# Reshaping a minibinder for a DUF4265 protein

The surface this binder covers is a patch of strands and loops, mixing aromatic and aliphatic side chains with charged ones. It belongs to a DUF4265 domain-containing protein from Acinetobacter bereziniae. The binder has 63 residues and three helices.

Target sequence: MEKGVERIIIPYYNVENILSKEIVFGKKINDNKYAIENIPLYVDNLALGDVLLVERLDDGKLYFEDLIEKSENSTVRIIFFKYDEVFVQKILKEIEGFGVSWVGFEGGSYFSMNIKKELNYKPIRDFLATYSSIVDYEESCLSDKHRNDLLLI

Starting binder: MSKFEPGESIQLAKAARAILKNYYGDEDEEEEEEKEFTPKEQAILDRVLELFGPPMIEWLKSQ

Folding the sequences together gives this model.
Amino acid sequence: MEKGVERIIIPYYNVENILSKEIVFGKKINDNKYAIENIPLYVDNLALGDVLLVERLDDGKLYFEDLIEKSENSTVRIIFFKYDEVFVQKILKEIEGFGVSWVGFEGGSYFSMNIKKELNYKPIRDFLATYSSIVDYEESCLSDKHRNDLLLI
Amino acid sequence: MSKFEPGESIQLAKAARAILKNYYGDEDEEEEEEKEFTPKEQAILDRVLELFGPPMIEWLKSQ
Repeated sequence: MEKGVERIIIPYYNVENILSKEIVFGKKINDNKYAIENIPLYVDNLALGDVLLVERLDDGKLYFEDLIEKSENSTVRIIFFKYDEVFVQKILKEIEGFGVSWVGFEGGSYFSMNIKKELNYKPIRDFLATYSSIVDYEESCLSDKHRNDLLLI
Repeated sequence: MSKFEPGESIQLAKAARAILKNYYGDEDEEEEEEKEFTPKEQAILDRVLELFGPPMIEWLKSQ
């Protein structure tokens, strides 16, 4: 593990009020502040580069306390209703063509995307909406900048 | 698509994942006496099965 990069435990309640947790990697800014270094897969309302307030508990592990600085990157997730390797690869390649990065598992139907703040989100959203009958998308964390992209022509 | 707003099926799949991980995914404990899924949990799993088919359930167990 690189120096200054640690695992951060993020407990959260999902939409069905089931307690869950996700572990992200954070790069140390100081003892209480870490910047997210990976694309979050499951937790809502967090994005790559967000600065988190954390607390080290008696078990020696770091726990998420609060979001203190937004990176203005966005997190959007996609899921394919049917797995079709050719189609999945086609869609992922077009997504990469927008400059979007993603994480997921080979052979899986679920992917989490990072949309850098510099990118115009409107054409990306339009692309996803075109395929909405076979690919669902979740705007897990939209920055104010990317929300504004949707409101402008 | 016609049954869901954008993102609702992902929220449902994530709920199913949490249910399955709580039921199967604790590597460090001895197997407890097996318990039935609650009616709410079963309804969520049934909806995921209807939307995505059996391979999705197996994939979510592994995540």

All structures and binding outcomes here come from computation, and none has been measured. Each variant makes one or more swaps in the baseline, the best binder so far, and is compared with it.

## p.Met56Leu

With p.Met56Leu in helix 3, the variant ranks higher and becomes the baseline. Methionine rests against target Ile79, whereas leucine meets target Phe105. Elsewhere, binder Phe4 picks up target Phe81, and binder Glu8 and Arg17 gain hydrogen bonds, so the branched side chain may help the whole interface settle.

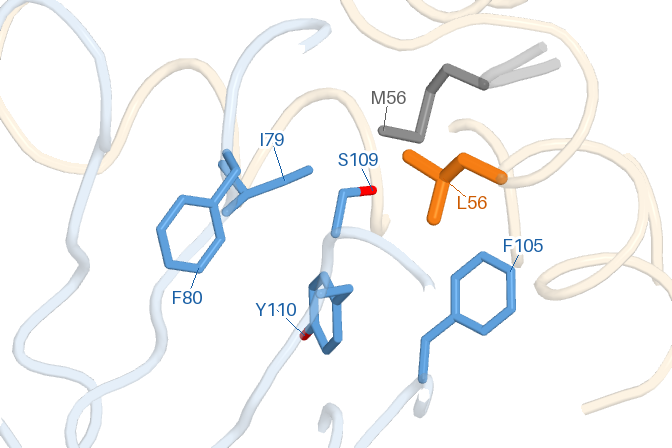
The p.Met56Leu swap, with the old side chain gray, the new one orange, and target residues including Ile79 and Phe105 blue. Each close-up shows one of several predicted models, with close polar atoms joined by dashes; the text follows the consensus of the predictions, so the two can differ.

## p.Ser2Pro, p.Lys21Gln and p.Lys40Arg

This trio is predicted to bind better and is carried forward. In helix 1, Gln21 hydrogen-bonds to target Ser20 and the target Lys21 backbone, where lysine had no steady partner. In helix 2, Arg40 keeps the salt bridge to target Glu16, while loop position 2 still makes no lasting contact. The new hydrogen bonds plausibly help, though no swap is isolated.

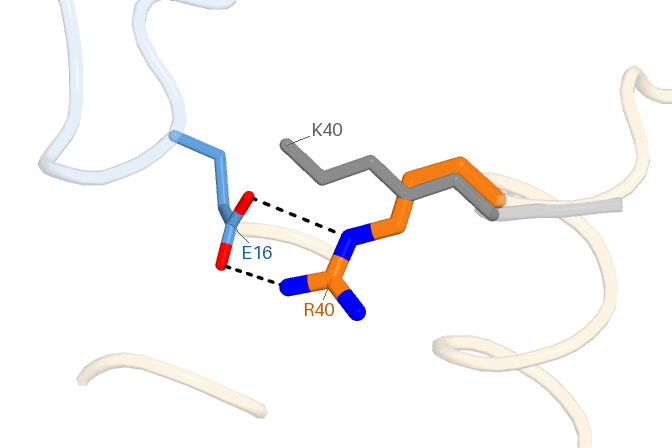
The p.Lys40Arg swap beside target Glu16.

## p.Met1Pro, p.Ser9Gly, p.Ile10Val and p.Leu60Phe

Together these swaps rank higher, giving a new baseline. In helix 1, Gly9 gives up serine's side-chain contacts with target Asp136 but keeps the backbone hydrogen bond. Val10 adds another to Asp136 and, like isoleucine, lies against target Arg77, Ile78 and Ile79.

In helix 3, Phe60 settles onto target Tyr42, which leucine only grazed, while Pro1 loses a faint contact with target Ser133. A closer backbone fit and aromatic packing could both contribute.

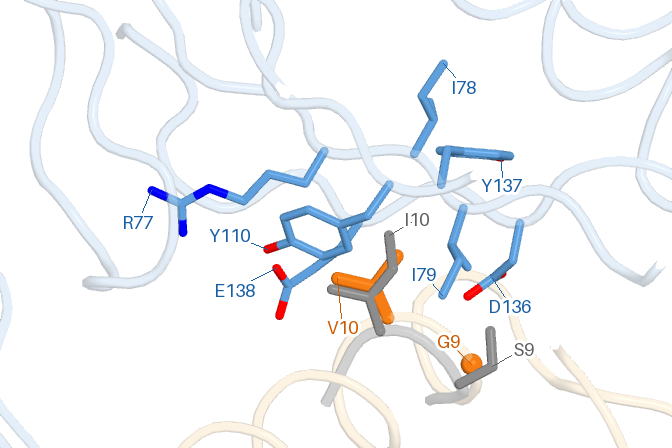
The p.Ile10Val and p.Ser9Gly swaps near target Arg77, Ile79 and Asp136.

## p.Gly9Ile, p.Gln11Tyr, p.Gly53Trp and p.Trp59Leu

This variant ranks far lower. It cannot be placed reliably, so its contacts are unknown. In the baseline, Gly9 and Gln11 hydrogen-bond to target Asp136 and Glu138, Trp59 covers target Phe105 and Tyr110, and Gly53 has no steady partner. Crowding in helix 1 or loss of the broad ring at position 59 might be responsible.

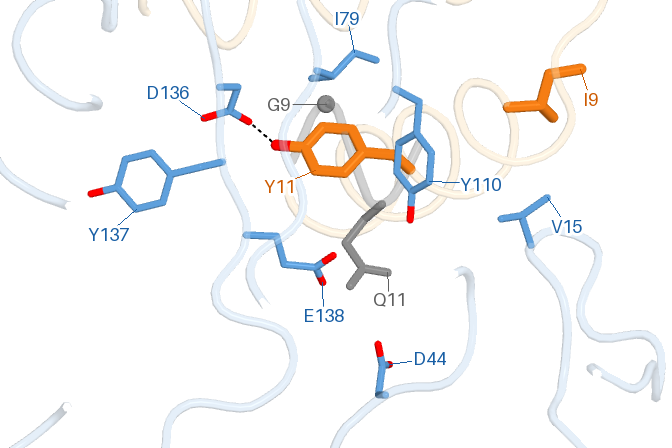
The p.Gln11Tyr and p.Gly9Ile swaps, with target Val15, Asp136 and Glu138.

## p.Lys14Leu, p.Arg17Phe and p.Pro55Glu

Predicted binding is about the same with these three, so the baseline stays. Leu14 loses lysine's salt bridges to target Asp44 and Glu138 but reaches target Val15. Phe17 stays on target Tyr42 without arginine's hydrogen bond to target Lys21, and Glu55 touches target Phe105 as proline did. Nonpolar contact may offset the lost polar bonds.

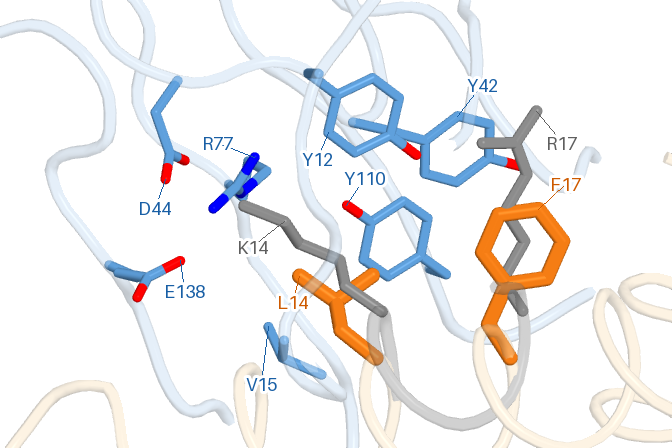
The p.Lys14Leu and p.Arg17Phe swaps among target Val15, Tyr42 and Asp44.

## p.Lys14Leu

Alone, p.Lys14Leu also ranks about level and is not kept. Leucine retains contact with target Tyr42 and Tyr110 and adds packing against target Val15 and Arg77. Lysine's salt bridges may be worth less than they appear, since its positive charge sits near that of Arg77.

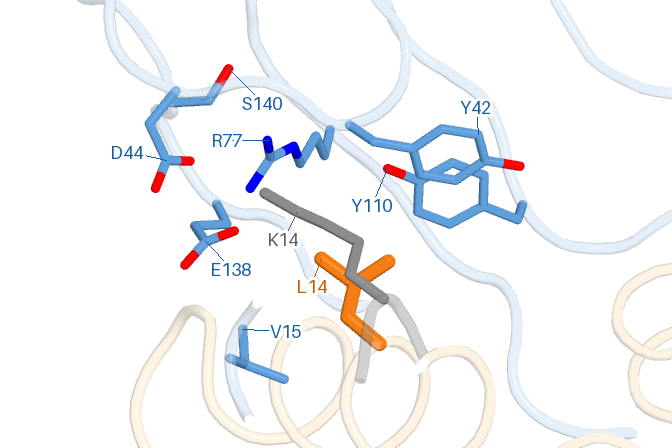
The p.Lys14Leu swap with target Tyr42, Asp44, Arg77 and Glu138.

## p.Leu51Ile

The ranking hardly moves with p.Leu51Ile, and leucine stays. This helix 2 position exchanges a backbone hydrogen bond to target Lys82 for packing against target Phe81, apparently an even trade.

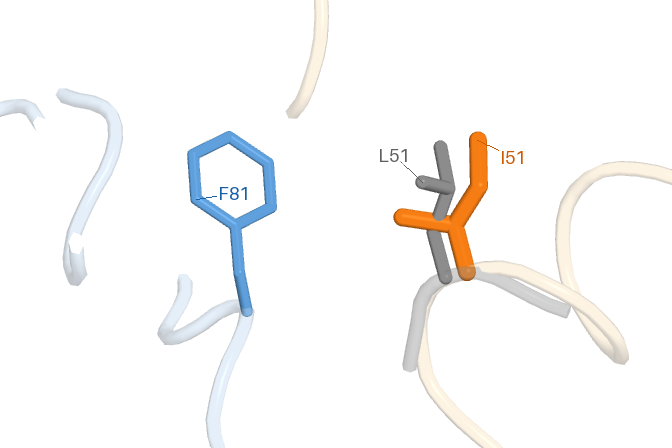
The p.Leu51Ile swap beside target Phe81.

## p.Ala18Leu, p.Arg40Glu, p.Phe52Trp and p.Leu56Ile

This combination is predicted to bind far worse. Glu40 loses the salt bridge to target Glu16, whose charge it now shares, and Ile56 leaves target Phe105. Leu18 reaches beyond target Ile18 to Asn14 and Ser20, while Trp52 stays on target Ile79 and Phe81 and hydrogen-bonds to the Phe80 backbone. Repulsion and lost packing may outweigh these additions, but the effects cannot be separated.

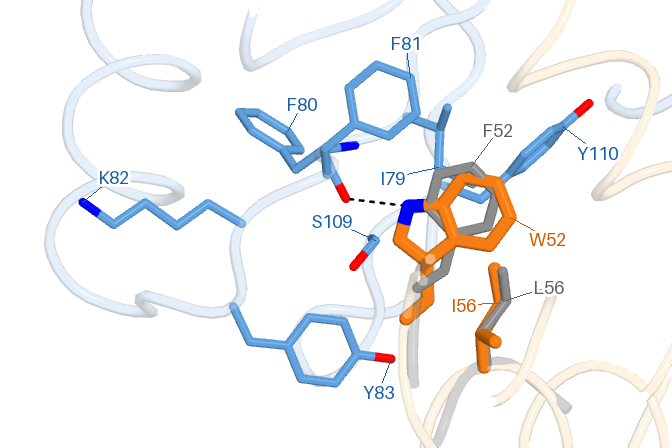
The p.Phe52Trp and p.Leu56Ile swaps near target Ile79, Phe81 and Tyr110.

## p.Arg40Tyr

The p.Arg40Tyr variant roughly ties with the baseline and is set aside. A hydrogen bond replaces the salt bridge to target Glu16, and binder Ile44 loses touch with that residue. A neutral donor seems to serve about as well as a positive charge.

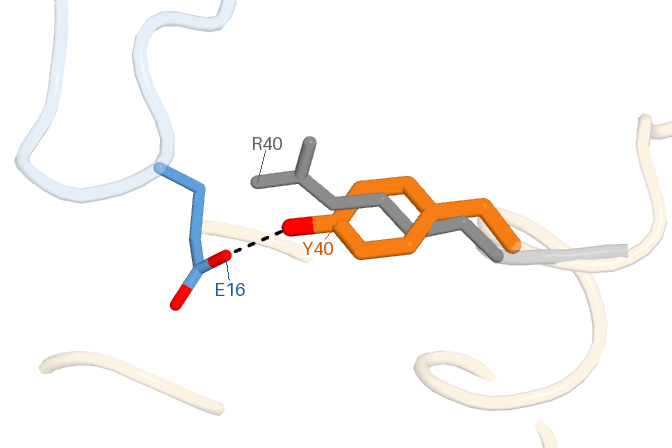
The p.Arg40Tyr swap next to target Glu16.

## p.Gly7Arg, p.Phe52Ile and p.Gly53Trp

These swaps rank far lower and yield no trustworthy binding geometry. The baseline's Gly7 hydrogen-bonds through its backbone to target Asp136 and Tyr137, and its Phe52 spans target Ile79, Phe80 and Phe81. Losing that ring could hurt, as could replacing two loop glycines, which allow unusual backbone angles.

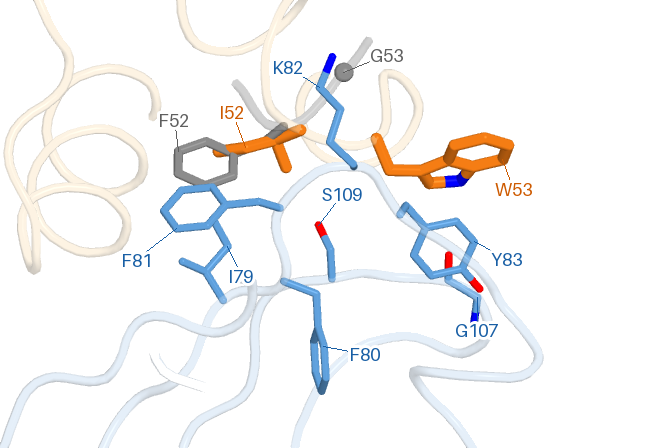
The p.Phe52Ile and p.Gly53Trp swaps, with target Ile79, Phe80 and Phe81.

## p.Gln21Glu

With p.Gln21Glu, predicted binding is essentially unchanged, so glutamine remains. Glutamate hydrogen-bonds to target Ser20 instead of the target Lys21 backbone, suggesting that either polar side chain can find a partner here.

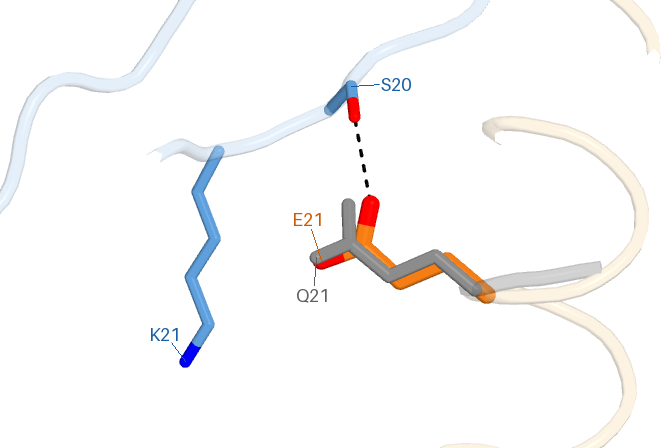
The p.Gln21Glu swap beside target Ser20 and Lys21.

## p.Phe4Leu, p.Pro6Ile and p.Lys14Leu

This set ranks on a par with the baseline and is not adopted. In the opening loop, Leu4 and Ile6 inherit the contacts with target Phe81 and Tyr137, which seem to accept different nonpolar shapes. Binder Leu14 again trades salt bridges for packing.

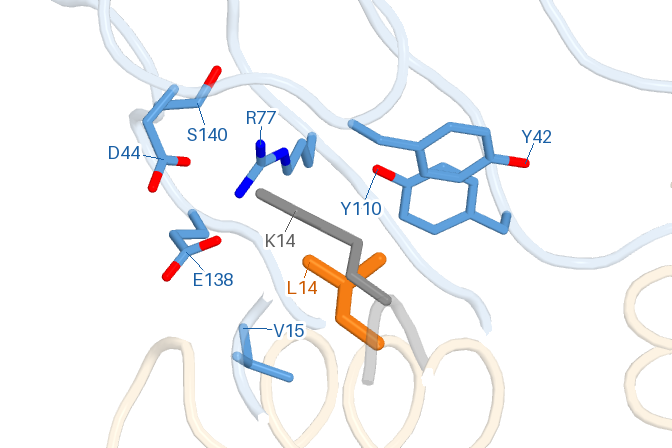
The p.Lys14Leu swap amid target Val15, Tyr42, Arg77 and Tyr110.

## p.Ala18Arg, p.Phe52Asn and p.Phe60Tyr

Far worse binding is predicted for this trio, with no dependable placement on the target. All three swaps add polarity at nonpolar contacts: Ala18 with target Ile18, Phe52 with target Ile79 through Phe81, and Phe60 with target Tyr42. Any of them could contribute.

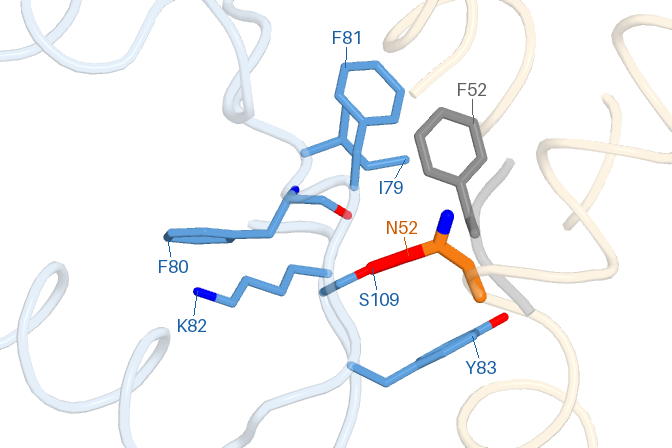
The p.Phe52Asn swap, with target Ile79, Phe80 and Phe81.

## p.Phe60Trp

On its own, p.Phe60Trp ranks lower. Tryptophan keeps contact with target Tyr42, adds a hydrogen bond to it and reaches target Tyr110. However, binder Trp59 loses target Gly104 and Tyr110, and binder Pro55 loses target Phe105. The larger ring appears to displace its helix 3 neighbours.

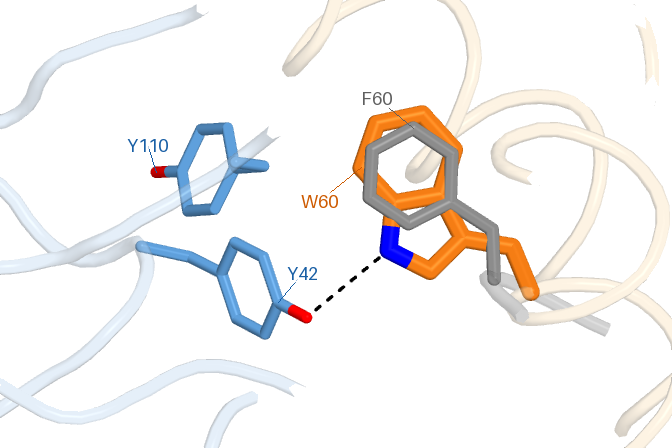
The p.Phe60Trp swap near target Tyr42 and Tyr110.

## p.Ala18Gln, p.Glu50Asp, p.Phe52Met and p.Phe60Leu

The variant carrying these four ranks far lower, and its position is too uncertain to read contacts from. It removes the rings facing target Phe81 and Tyr42, enlarges the alanine beside target Ile18, and shortens a residue whose backbone bonds to target Lys82. Lost aromatic packing is one possible cause.

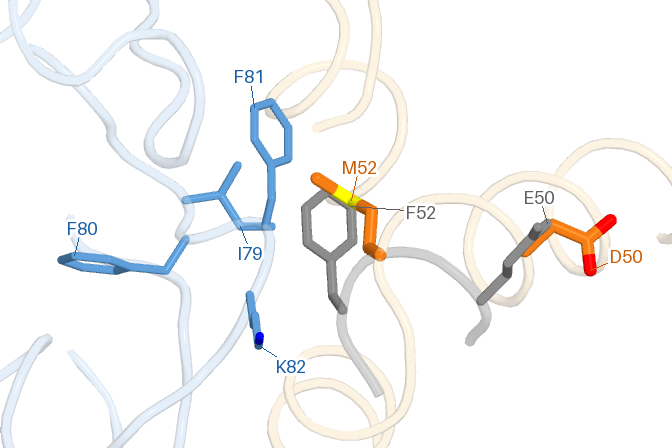
The p.Phe52Met and p.Glu50Asp swaps, with target Ile79, Phe81 and Lys82.

## p.Gly7Leu, p.Glu8Lys, p.Gly9Ala and p.Arg17Asn

These changes are predicted to make binding far worse. Leu7 abandons glycine's hydrogen bonds to target Asp136 and Tyr137 and lies against target Val15 and Glu16. Binder Lys8 also loses its bond to Asp136, though Ala9 keeps one. Asn17 stays on target Tyr42 but lets go of target Lys21. Disruption at the start of helix 1 is a plausible explanation.

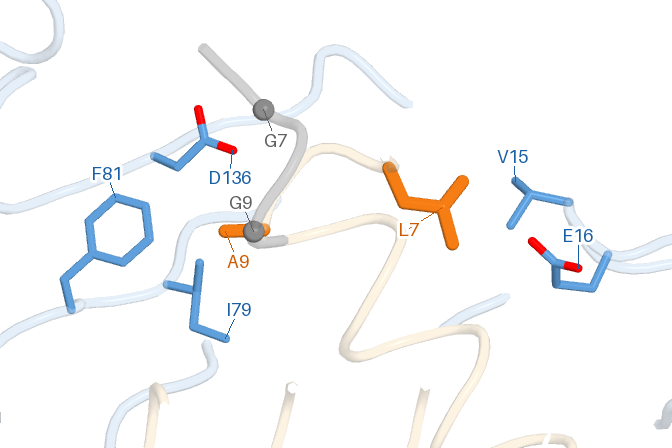
The p.Gly7Leu and p.Gly9Ala swaps near target Val15, Glu16 and Asp136, with the old binder overlaid on the new pose.

## The final design

The best design is the third variant, which ranks far higher than the start and has a confidently predicted interface. It carries p.Met1Pro, p.Ser2Pro, p.Ser9Gly, p.Ile10Val, p.Lys21Gln, p.Lys40Arg, p.Met56Leu and p.Leu60Phe.

Final binder: PPKFEPGEGVQLAKAARAILQNYYGDEDEEEEEEKEFTPREQAILDRVLELFGPPLIEWFKSQ

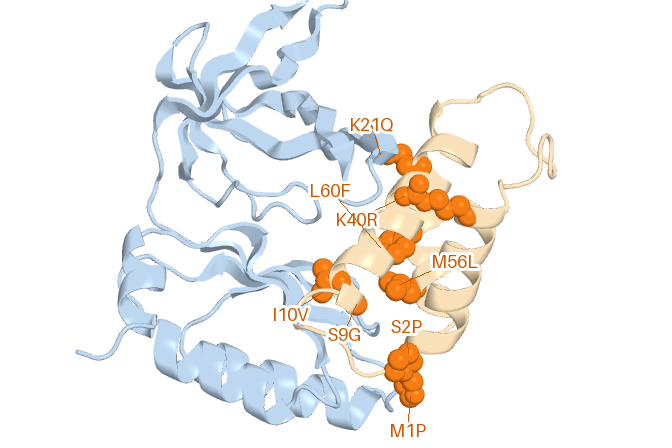
The final complex, with the target pale blue, the binder pale orange, and side chains that differ from the start as orange spheres.

## What this target wants

The predictions favor a binder whose backbone at positions 7 to 10 hydrogen-bonds to target Asp136, with glycines at 7 and 9 and a compact valine at 10. They also favor nonpolar packing: Phe52 on target Ile79 through Phe81, Leu56 and Trp59 around target Phe105, Phe60 on target Tyr42, and a small Ala18 against target Ile18.

Other binder positions allow more choice. Lysine or leucine suits 14, glutamine or glutamate suits 21, and arginine or tyrosine at 40 can partner target Glu16.

The clearest thing to avoid is tryptophan at 60, which ranks lower by itself. The predictions also disfavor variants that replace binder Gly7, Ala18, Phe52, Gly53 or Trp59, enlarge Gly9, or put an acid at 40, although those swaps appear only in combinations, leaving their individual costs uncertain.